The target is an abasic site processing protein, or possibly one domain of it. The site is a surface of strands flanked by loops, including a stretch near the C terminus, and the binder is a nanobody (VHH) of 119 residues.

Target sequence: MICRTFRAAWRQAQPCIIPATAIYEPDWRYGRAIPTRINRRDGEPMSLAGLRERWTSPTGEVVHSYTMLTINADDHPLMRDYHRTGAEKRMVVILPHGLIHDWLATPASASMEFMRQYPAERLYAEPWYPEVGSD

Starting nanobody: QVQLVESGGGLVQAGGSLRLSCGASGTIGFILIMGWYRQASGKQRELVASINNLGSTNYADSVKGRFTISRDNAKNTVYLQMNSLKPEDTAVYYCKALEISNHRLDEYWGQGTQVTVSS

Predicted complex (target, then binder):
């Protein structure tokens, strides 16, 4: 669950999409952290739900910030495995293509109806070690 | 955010030794790889040595047998022991870290430390 951040200046939180080909999590299950890459099984990029905030500084500059939204993952068959023992289990909100336009049009106060777990069977996770020295 | 600070550079005669250190500080997630790159004047930055969180290492051919990378995971610190230094080792040495934080993979660089090897 995500709450709006209070600020002294006026501001408005707006739904946004954070595109990503994959997300990365340490896998703690084996006594050491194993880096893991998680992506959609169909190979398409993820559309991560976020909130963008705009506020005006005392000098009149417009400043933008964004926050990636997460939800509880205690019962998610895949994402529940990528957290330290005892930590609350969290996952990003991945939006299906069909919901993107509706999400972008939703006022922040109604955003909760989009806060759903992406199906584990549509995700793929593998240990991932980039070559040392790769960019 | 992670800040990387190098130390240990300086001037040394050929055949000598230096030990570089690089410490990570700030809000640190999971640092997967730490390493050293160098850039000589007028040249492209090149990998010198790197080490992952499990201790696996990689070295440039030009430094094998002379340089040793090591890592203290608890301190998020990486070291480069440079022995049998040659004038061609003269460069600015940069620390790099590859980090998983907030579901993302992020890359960080230090400001660099000068190593000068005189003949």
């Amino acid at each position: 669950m995500i709450c709006r951040t209070f600020r002294a200046a006026w501001r408005q939180a707006q739904p946004c999409i954070i595109p990503a080909t994959a997300i990365y999590e340490p896998d703690w299950r084996y006594g050491r952290a194993i880096p893991t890459r998680i992506n959609r099984r169909d190979g398409e990029p993820m559309s991560l739900a976020g909130l963008r905030e705009r506020w005006t500084s005392p000098t009149g500059e417009v400043v933008h910030s964004y926050t990636m939204l997460t939800i509880n993952a205690d019962d998610h068959p895949l994402m529940r495995d990528y957290h330290r023992t005892g930590a609350e289990k969290r996952m990003v909100v991945i939006l299906p293509h069909g919901l993107i336009h509706d999400w972008l049009a939703t006022p922040a106060s109604a955003s909760m109806e989009f806060m759903r777990q992406y199906p584990a069977e549509r995700l793929y996770a593998e240990p991932w070690y980039p070559e040392v020295g790769s960019d | 955010q992670v800040q990387l600070v190098e130390s240990g550079g300086g001037l040394v005669q050929a055949g000598g030794s230096l030990r570089l250190s690089c410490g990570a500080s700030g809000t640190i997630g999971f640092i997967l790889i730490m390493g050293w790159y160098r850039q000589a004047s007028g040249k492209q930055r090149e990998l010198v040595a790197s080490i992952n969180n499990l201790g696996s290492t990689n070295y440039a051919d030009s430094v094998k047998g002379r340089f040793t990378i090591s890592r203290d995971n608890a301190k998020n610190t990486v070291y480069l022991q440079m022995n049998s230094l040659k004038p061609e080792d003269t460069a600015v040495y940069y620390c790099k870290a590859l980090e998983i934080s907030n579901h993302r993979l992020d890359e960080y660089w230090g400001q660099g430390t000068q190593v000068t090897v005189s003949s």

Residues are numbered sequentially along each chain, not by an antibody scheme. All structures and binding effects described here are computed, not measured.

## Round 1: position 102

The first substitution is N to R at position 102, in CDR3, where the asparagine only grazes the target's M68. Predicted binding is weaker, and the starting design remains the baseline. The variant has no reliable pose, so contacts cannot explain the loss.

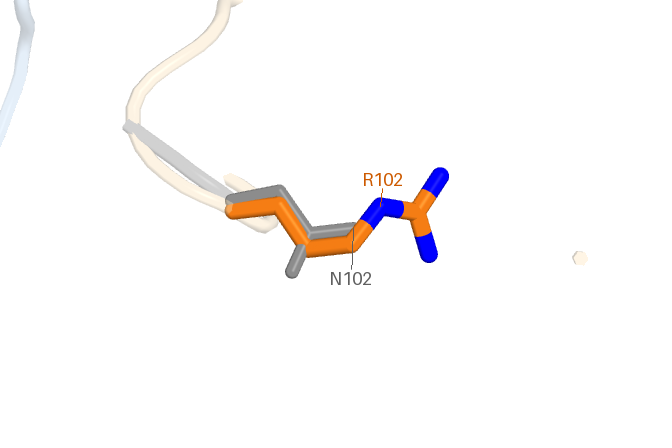
N to R at position 102, with the old side chain gray and the new one orange; target residues, blue in close-ups, are too distant to appear here. Here and below, any dashes link polar atoms that lie close in one sampled model; the description keeps to bonds found in a majority of the models.

## Round 2: positions 53 and 103

This round pairs N to D at position 53, in CDR2, with H to Y at position 103, in CDR3. N53 hydrogen-bonds to the backbone of target A33. H103 lies against target I23, E25, M68 and V92, hydrogen-bonds to E25, and pairs backbone to backbone with Y24.

The modelled interaction gets stronger, and both substitutions enter the baseline. D53 now touches and hydrogen-bonds to target Y129. Y103 keeps the packing and backbone pairing, reaches T70, and trades the E25 hydrogen bond for one to the R90 backbone. Binder I100 also gains contact with E25. The larger ring may fill this partly hydrophobic patch better, though either substitution could be responsible.

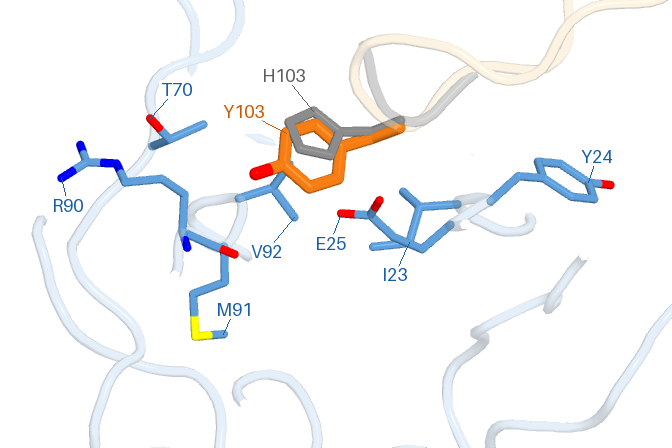
H to Y at position 103, with target I23, Y24, E25, T70 and R90 to V92.

## Round 3: position 102

N to R at position 102 returns on the new baseline, where the asparagine still just brushes target M68. Predicted binding is much weaker, with no dependable pose, and the change is dropped. Such a marginal contact suggests that N102 matters for the shape of CDR3.

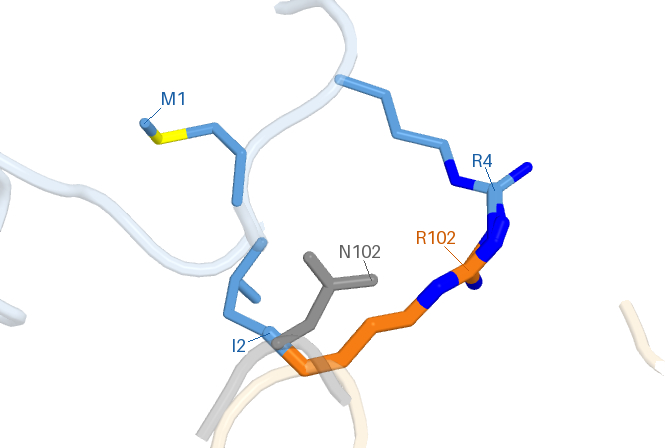
N to R at position 102, with target M1, I2 and R4.

## Round 4: position 102

N to L at position 102 replaces the same asparagine, at the edge of target M68, with a similarly sized nonpolar residue. This is computed to be very unfavorable, and the baseline stands. No trustworthy pose emerges. Since leucine is neutral, arginine's charge is unlikely to be the whole problem at this position.

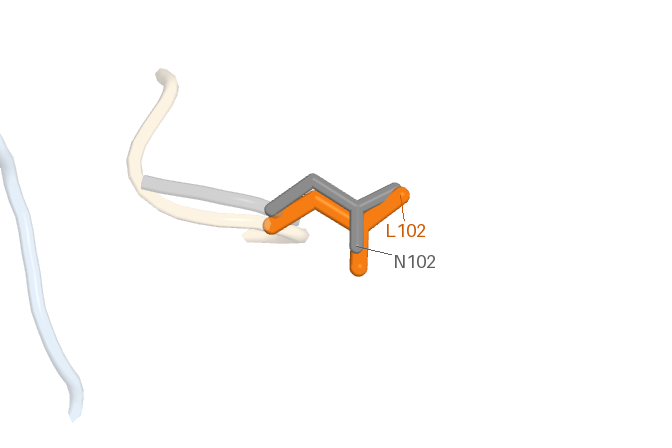
N to L at position 102, with no target residue near enough to draw.

## Round 5: position 32

In CDR1, the substitution is L to F at position 32. The leucine rests against target P35, W128, Y129 and P130. Predicted binding is stronger, and F32 is carried forward.

The phenylalanine retains P35, Y129 and P130 but not W128, while binder F30 picks up target I34. Binder L54, N58 and L105 lose contact with target Y129, V132 and W128, respectively. Aromatic rings stack well on proline and tyrosine, so a better local fit probably outweighs these losses.

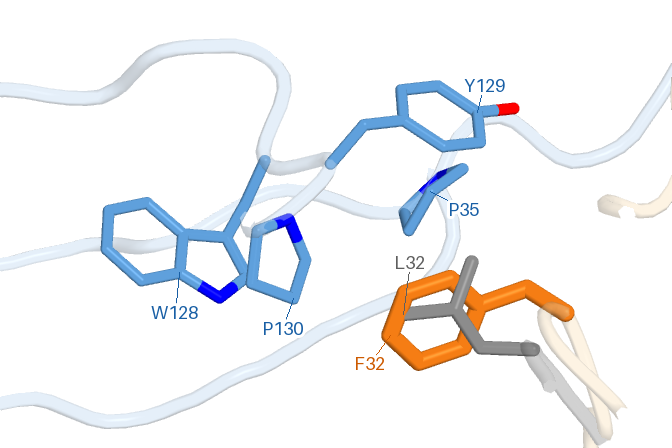
L to F at position 32, with target P35, W128, Y129 and P130.

## Round 6: positions 33 and 50

I to R at position 33 comes with S to N at position 50. I33 contacts target P130 and V132, and S50 also meets V132. The pair is expected to hurt binding and is not kept.

R33 hydrogen-bonds to the backbone of target P130, E131 and S134. N50 stays on V132, joined by binder N58, while D53 stops packing against target Y129. The new hydrogen bonds may not repay the cost of stripping water from arginine and losing hydrophobic contact, but the two substitutions cannot be separated.

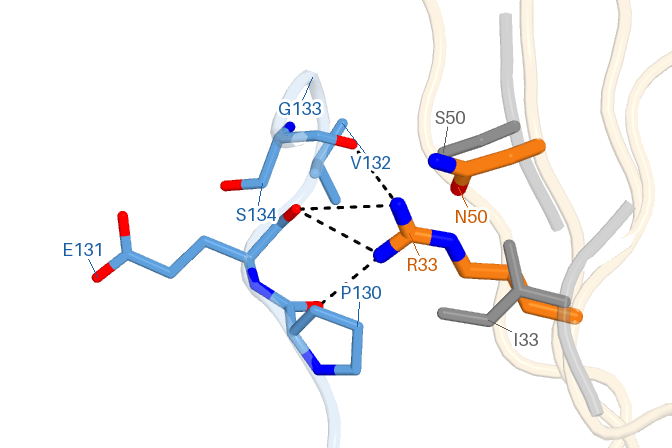
I to R at position 33 and S to N at position 50, with target P130 through S134.

## Round 7: positions 30 and 102

Next come F to Y at position 30 and N to D at position 102. F30 sits against target P26, A33, I34 and P35, whereas N102 hardly reaches M68. The modelled interaction gets much weaker, leaving the baseline unchanged.

Y30 now lies on target W28 and A33, away from the prolines, and D102 remains peripheral. Binder F32 loses target Y129 and P130, and D53 loses its hydrogen bond to Y129. CDR1 appears to be unseated, which either substitution might cause.

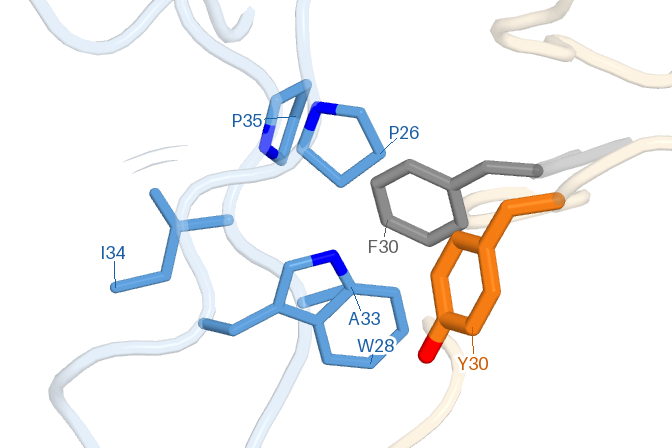
F to Y at position 30, with target P26, W28, A33, I34 and P35.

## Round 8: positions 30 and 50

F to I at position 30 is combined with S to F at position 50. The old ring covers target P26 and A33 to P35, and the serine touches V132. Predicted binding is far weaker, so neither is retained. Without a reliable pose, lost aromatic packing at 30 and crowding at 50 are only possible explanations.

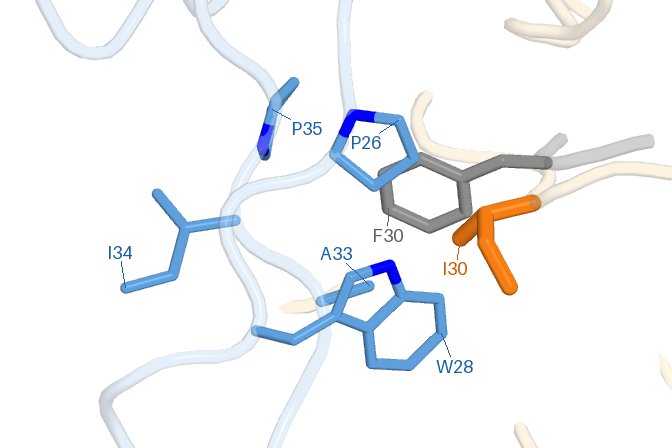
F to I at position 30, with target P26, W28, A33, I34 and P35.

## Round 9: position 102

N to L at position 102 is tried with F32 present, the asparagine still skimming target M68. It is computed to be strongly unfavorable, and N102 stays. Again the binder cannot be placed with confidence. Asparagine adopts turn conformations that are costly for leucine and arginine, which could account for both results at this position.

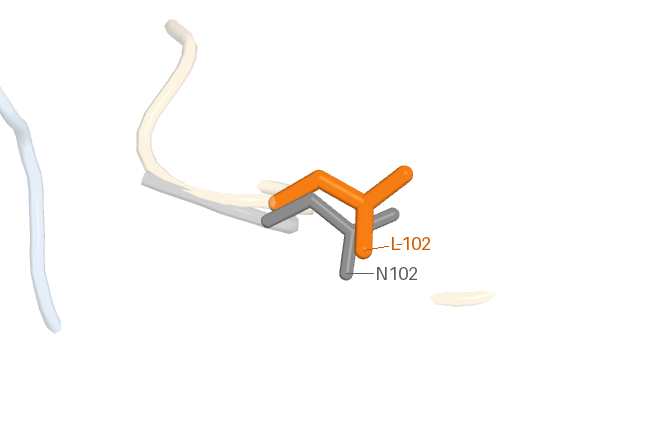
N to L at position 102, with no target residue within drawing distance.

## Round 10: positions 50 and 103

The substitutions are S to L at position 50 and Y to V at position 103. S50 meets target V132, while Y103 contacts I23, E25, M68, T70 and V92 and pairs with the Y24 backbone. They are expected to hurt binding badly and are discarded. No convincing pose results. Valine is probably too short to replace the ring, and leucine may add unwanted bulk.

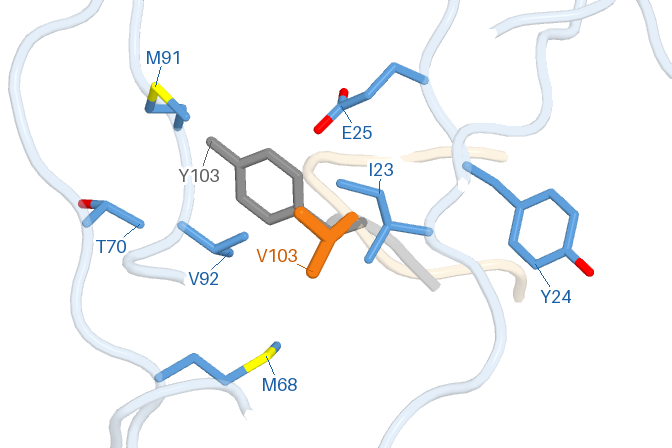
Y to V at position 103, with target I23 to E25, M68, T70, M91 and V92.

## Round 11: positions 98 and 103

L to W at position 98 accompanies Y to F at position 103. L98 scarcely reaches target P130, and Y103 occupies the patch formed by I23, E25, M68, T70 and V92. The pair is computed to be favorable and joins the baseline.

W98 lies against target P130 and V132. F103 keeps the tyrosine's packing and its backbone bond to Y24, and adds packing against R90 and M91. In the binder's framework, Y37 hydrogen-bonds to the backbone of target V132, and R45 forms a salt bridge with target D135. Binder I33 gains Y129, while S50 draws away from V132.

Tryptophan plausibly fills a gap beside the C-terminal stretch, and removing the hydroxyl may let ring 103 settle more closely. Neither is tested alone.

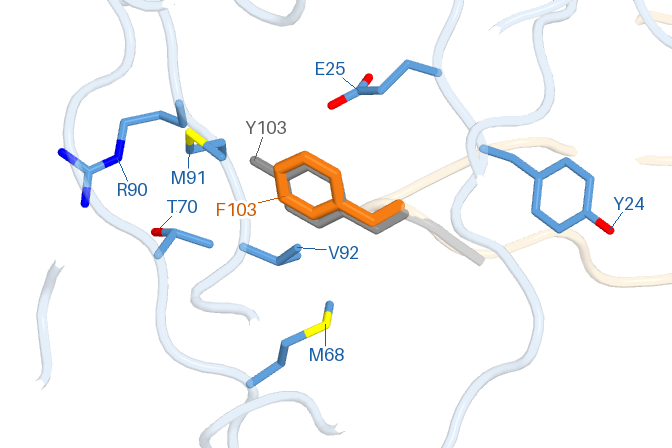
Y to F at position 103, with target Y24, E25, M68, T70 and R90 to V92.

## Round 12: position 30

F to Y at position 30 is now made alone, at a ring that touches target P26, A33 and P35. Predicted binding is weaker, so F30 remains. The tyrosine keeps P26 and A33 and hydrogen-bonds to the A33 backbone, but loses P35. Packing against that proline seems to be worth more than the added polar contact.

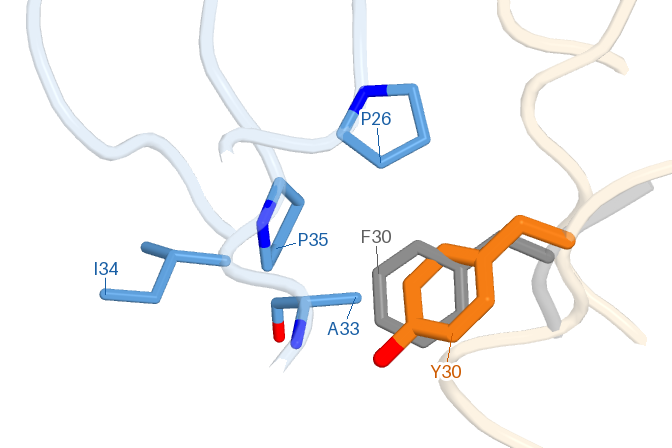
F to Y at position 30, with target P26, A33, I34 and P35.

## Round 13: position 104

R to K at position 104 changes a CDR3 residue that only brushes target Y24. Predicted binding is essentially unchanged, and the baseline keeps R104. Lysine is equally peripheral. The salt bridge from binder R45 to target D135 disappears, which suggests that it contributes little.

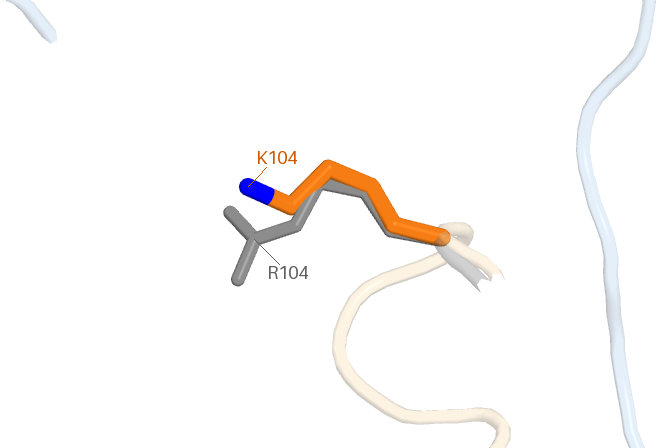
R to K at position 104, with no target residue close enough to show.

## Round 14: positions 30 and 32

F to M at position 30 is paired with F to Y at position 32. F30 contacts target P26, A33 and P35, and F32 contacts P35, Y129 and P130. The modelled interaction gets far weaker, and both phenylalanines stay. There is no dependable pose to inspect. A flexible chain at 30, a hydroxyl at 32, or both may disturb the packing around the prolines.

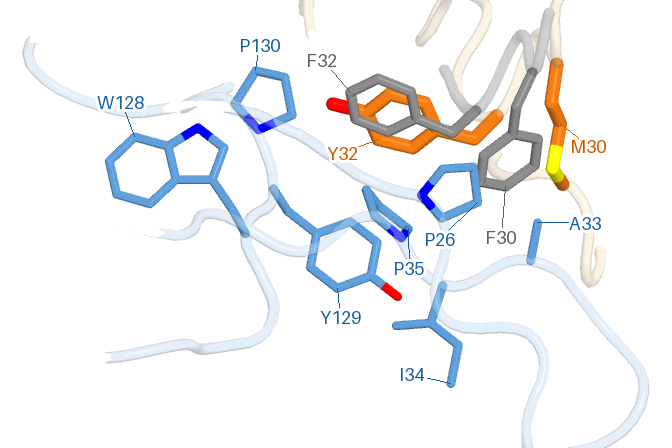
F to M at position 30 and F to Y at position 32, with target P26, A33 to P35 and W128 to P130.

## Round 15: positions 50 and 103

This round makes S to R at position 50 and F to Y at position 103. S50 now only grazes target V132, while F103 fills its patch out to R90 and M91. The combination is computed to be very unfavorable and is not adopted.

R50 forms salt bridges with target E131 and D135, but binder R45 loses D135, and I33 and Y37 lose their respective packing and hydrogen bond with V132. Y103 gives up R90 and M91. Because tyrosine served in earlier baselines, disruption by arginine is a plausible cause, though unproven.

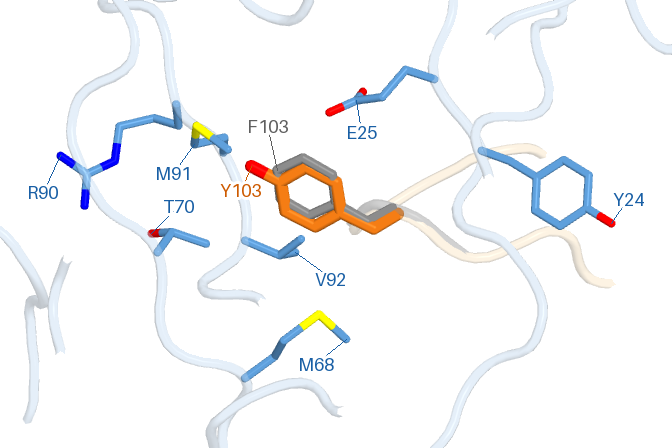
F to Y at position 103, with target Y24, E25, M68, T70 and R90 to V92.

## Round 16: position 104

The substitution is R to T at position 104, where arginine makes glancing contact with target Y24. It is expected to hurt binding and is set aside. Threonine touches Y24 just as lightly, while binder I100 loses target P26. Since lysine is tolerated, a long or positively charged side chain may help position the loop.

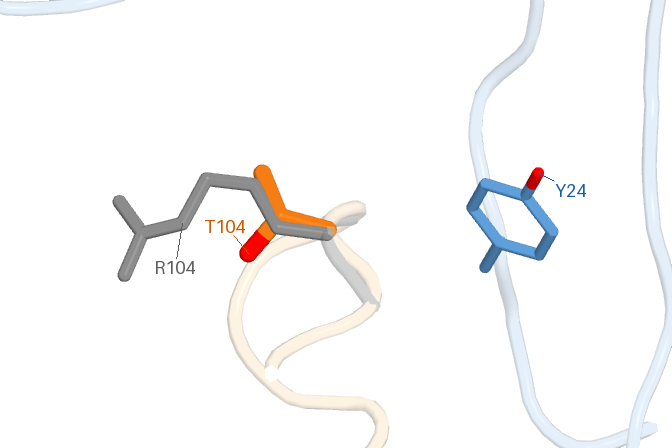
R to T at position 104, with target Y24.

## The resulting design

The best design is the baseline from round 11, carrying F32, D53, W98 and F103. Its predicted binding is far stronger than that of the starting nanobody, although the interface is modelled with only moderate confidence.

Final nanobody: QVQLVESGGGLVQAGGSLRLSCGASGTIGFIFIMGWYRQASGKQRELVASINDLGSTNYADSVKGRFTISRDNAKNTVYLQMNSLKPEDTAVYYCKAWEISNFRLDEYWGQGTQVTVSS

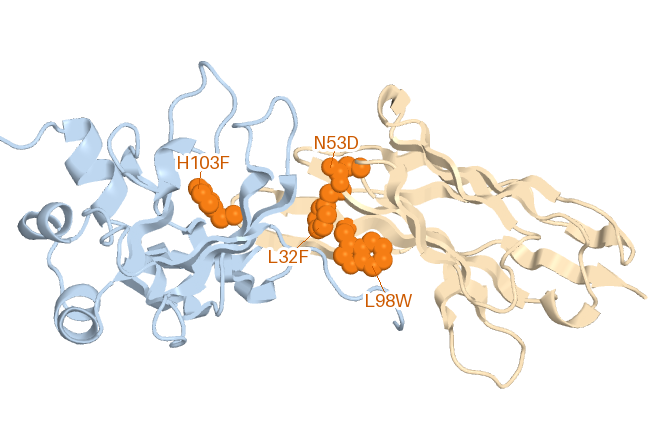
The whole final complex, with the target pale blue, the binder pale orange and the side chains that differ from the start as orange spheres.

## What this target wants

The predictions favor a largely aromatic, hydrophobic binding face. In CDR1, that means phenylalanine at 30 and 32 against target P26, P35, Y129 and P130. Binder I33 and W98 cover target P130 and V132. In CDR3, an aromatic ring at 103 fills the patch around target I23, M68 and V92 while its backbone pairs with Y24, which binder I100 and L105 also contact. D53 supplies a hydrogen bond to target Y129, though it, W98 and F103 are supported only by paired substitutions.

The predictions also favor keeping asparagine at 102 and arginine or lysine at 104, despite their slight contact with the target. They argue against tyrosine at 30 and, less certainly because the changes come in pairs, against arginine at 33, residues larger than serine at 50, and valine at 103. On this surface, trading close nonpolar packing for extra hydrogen bonds or salt bridges is generally expected to hurt.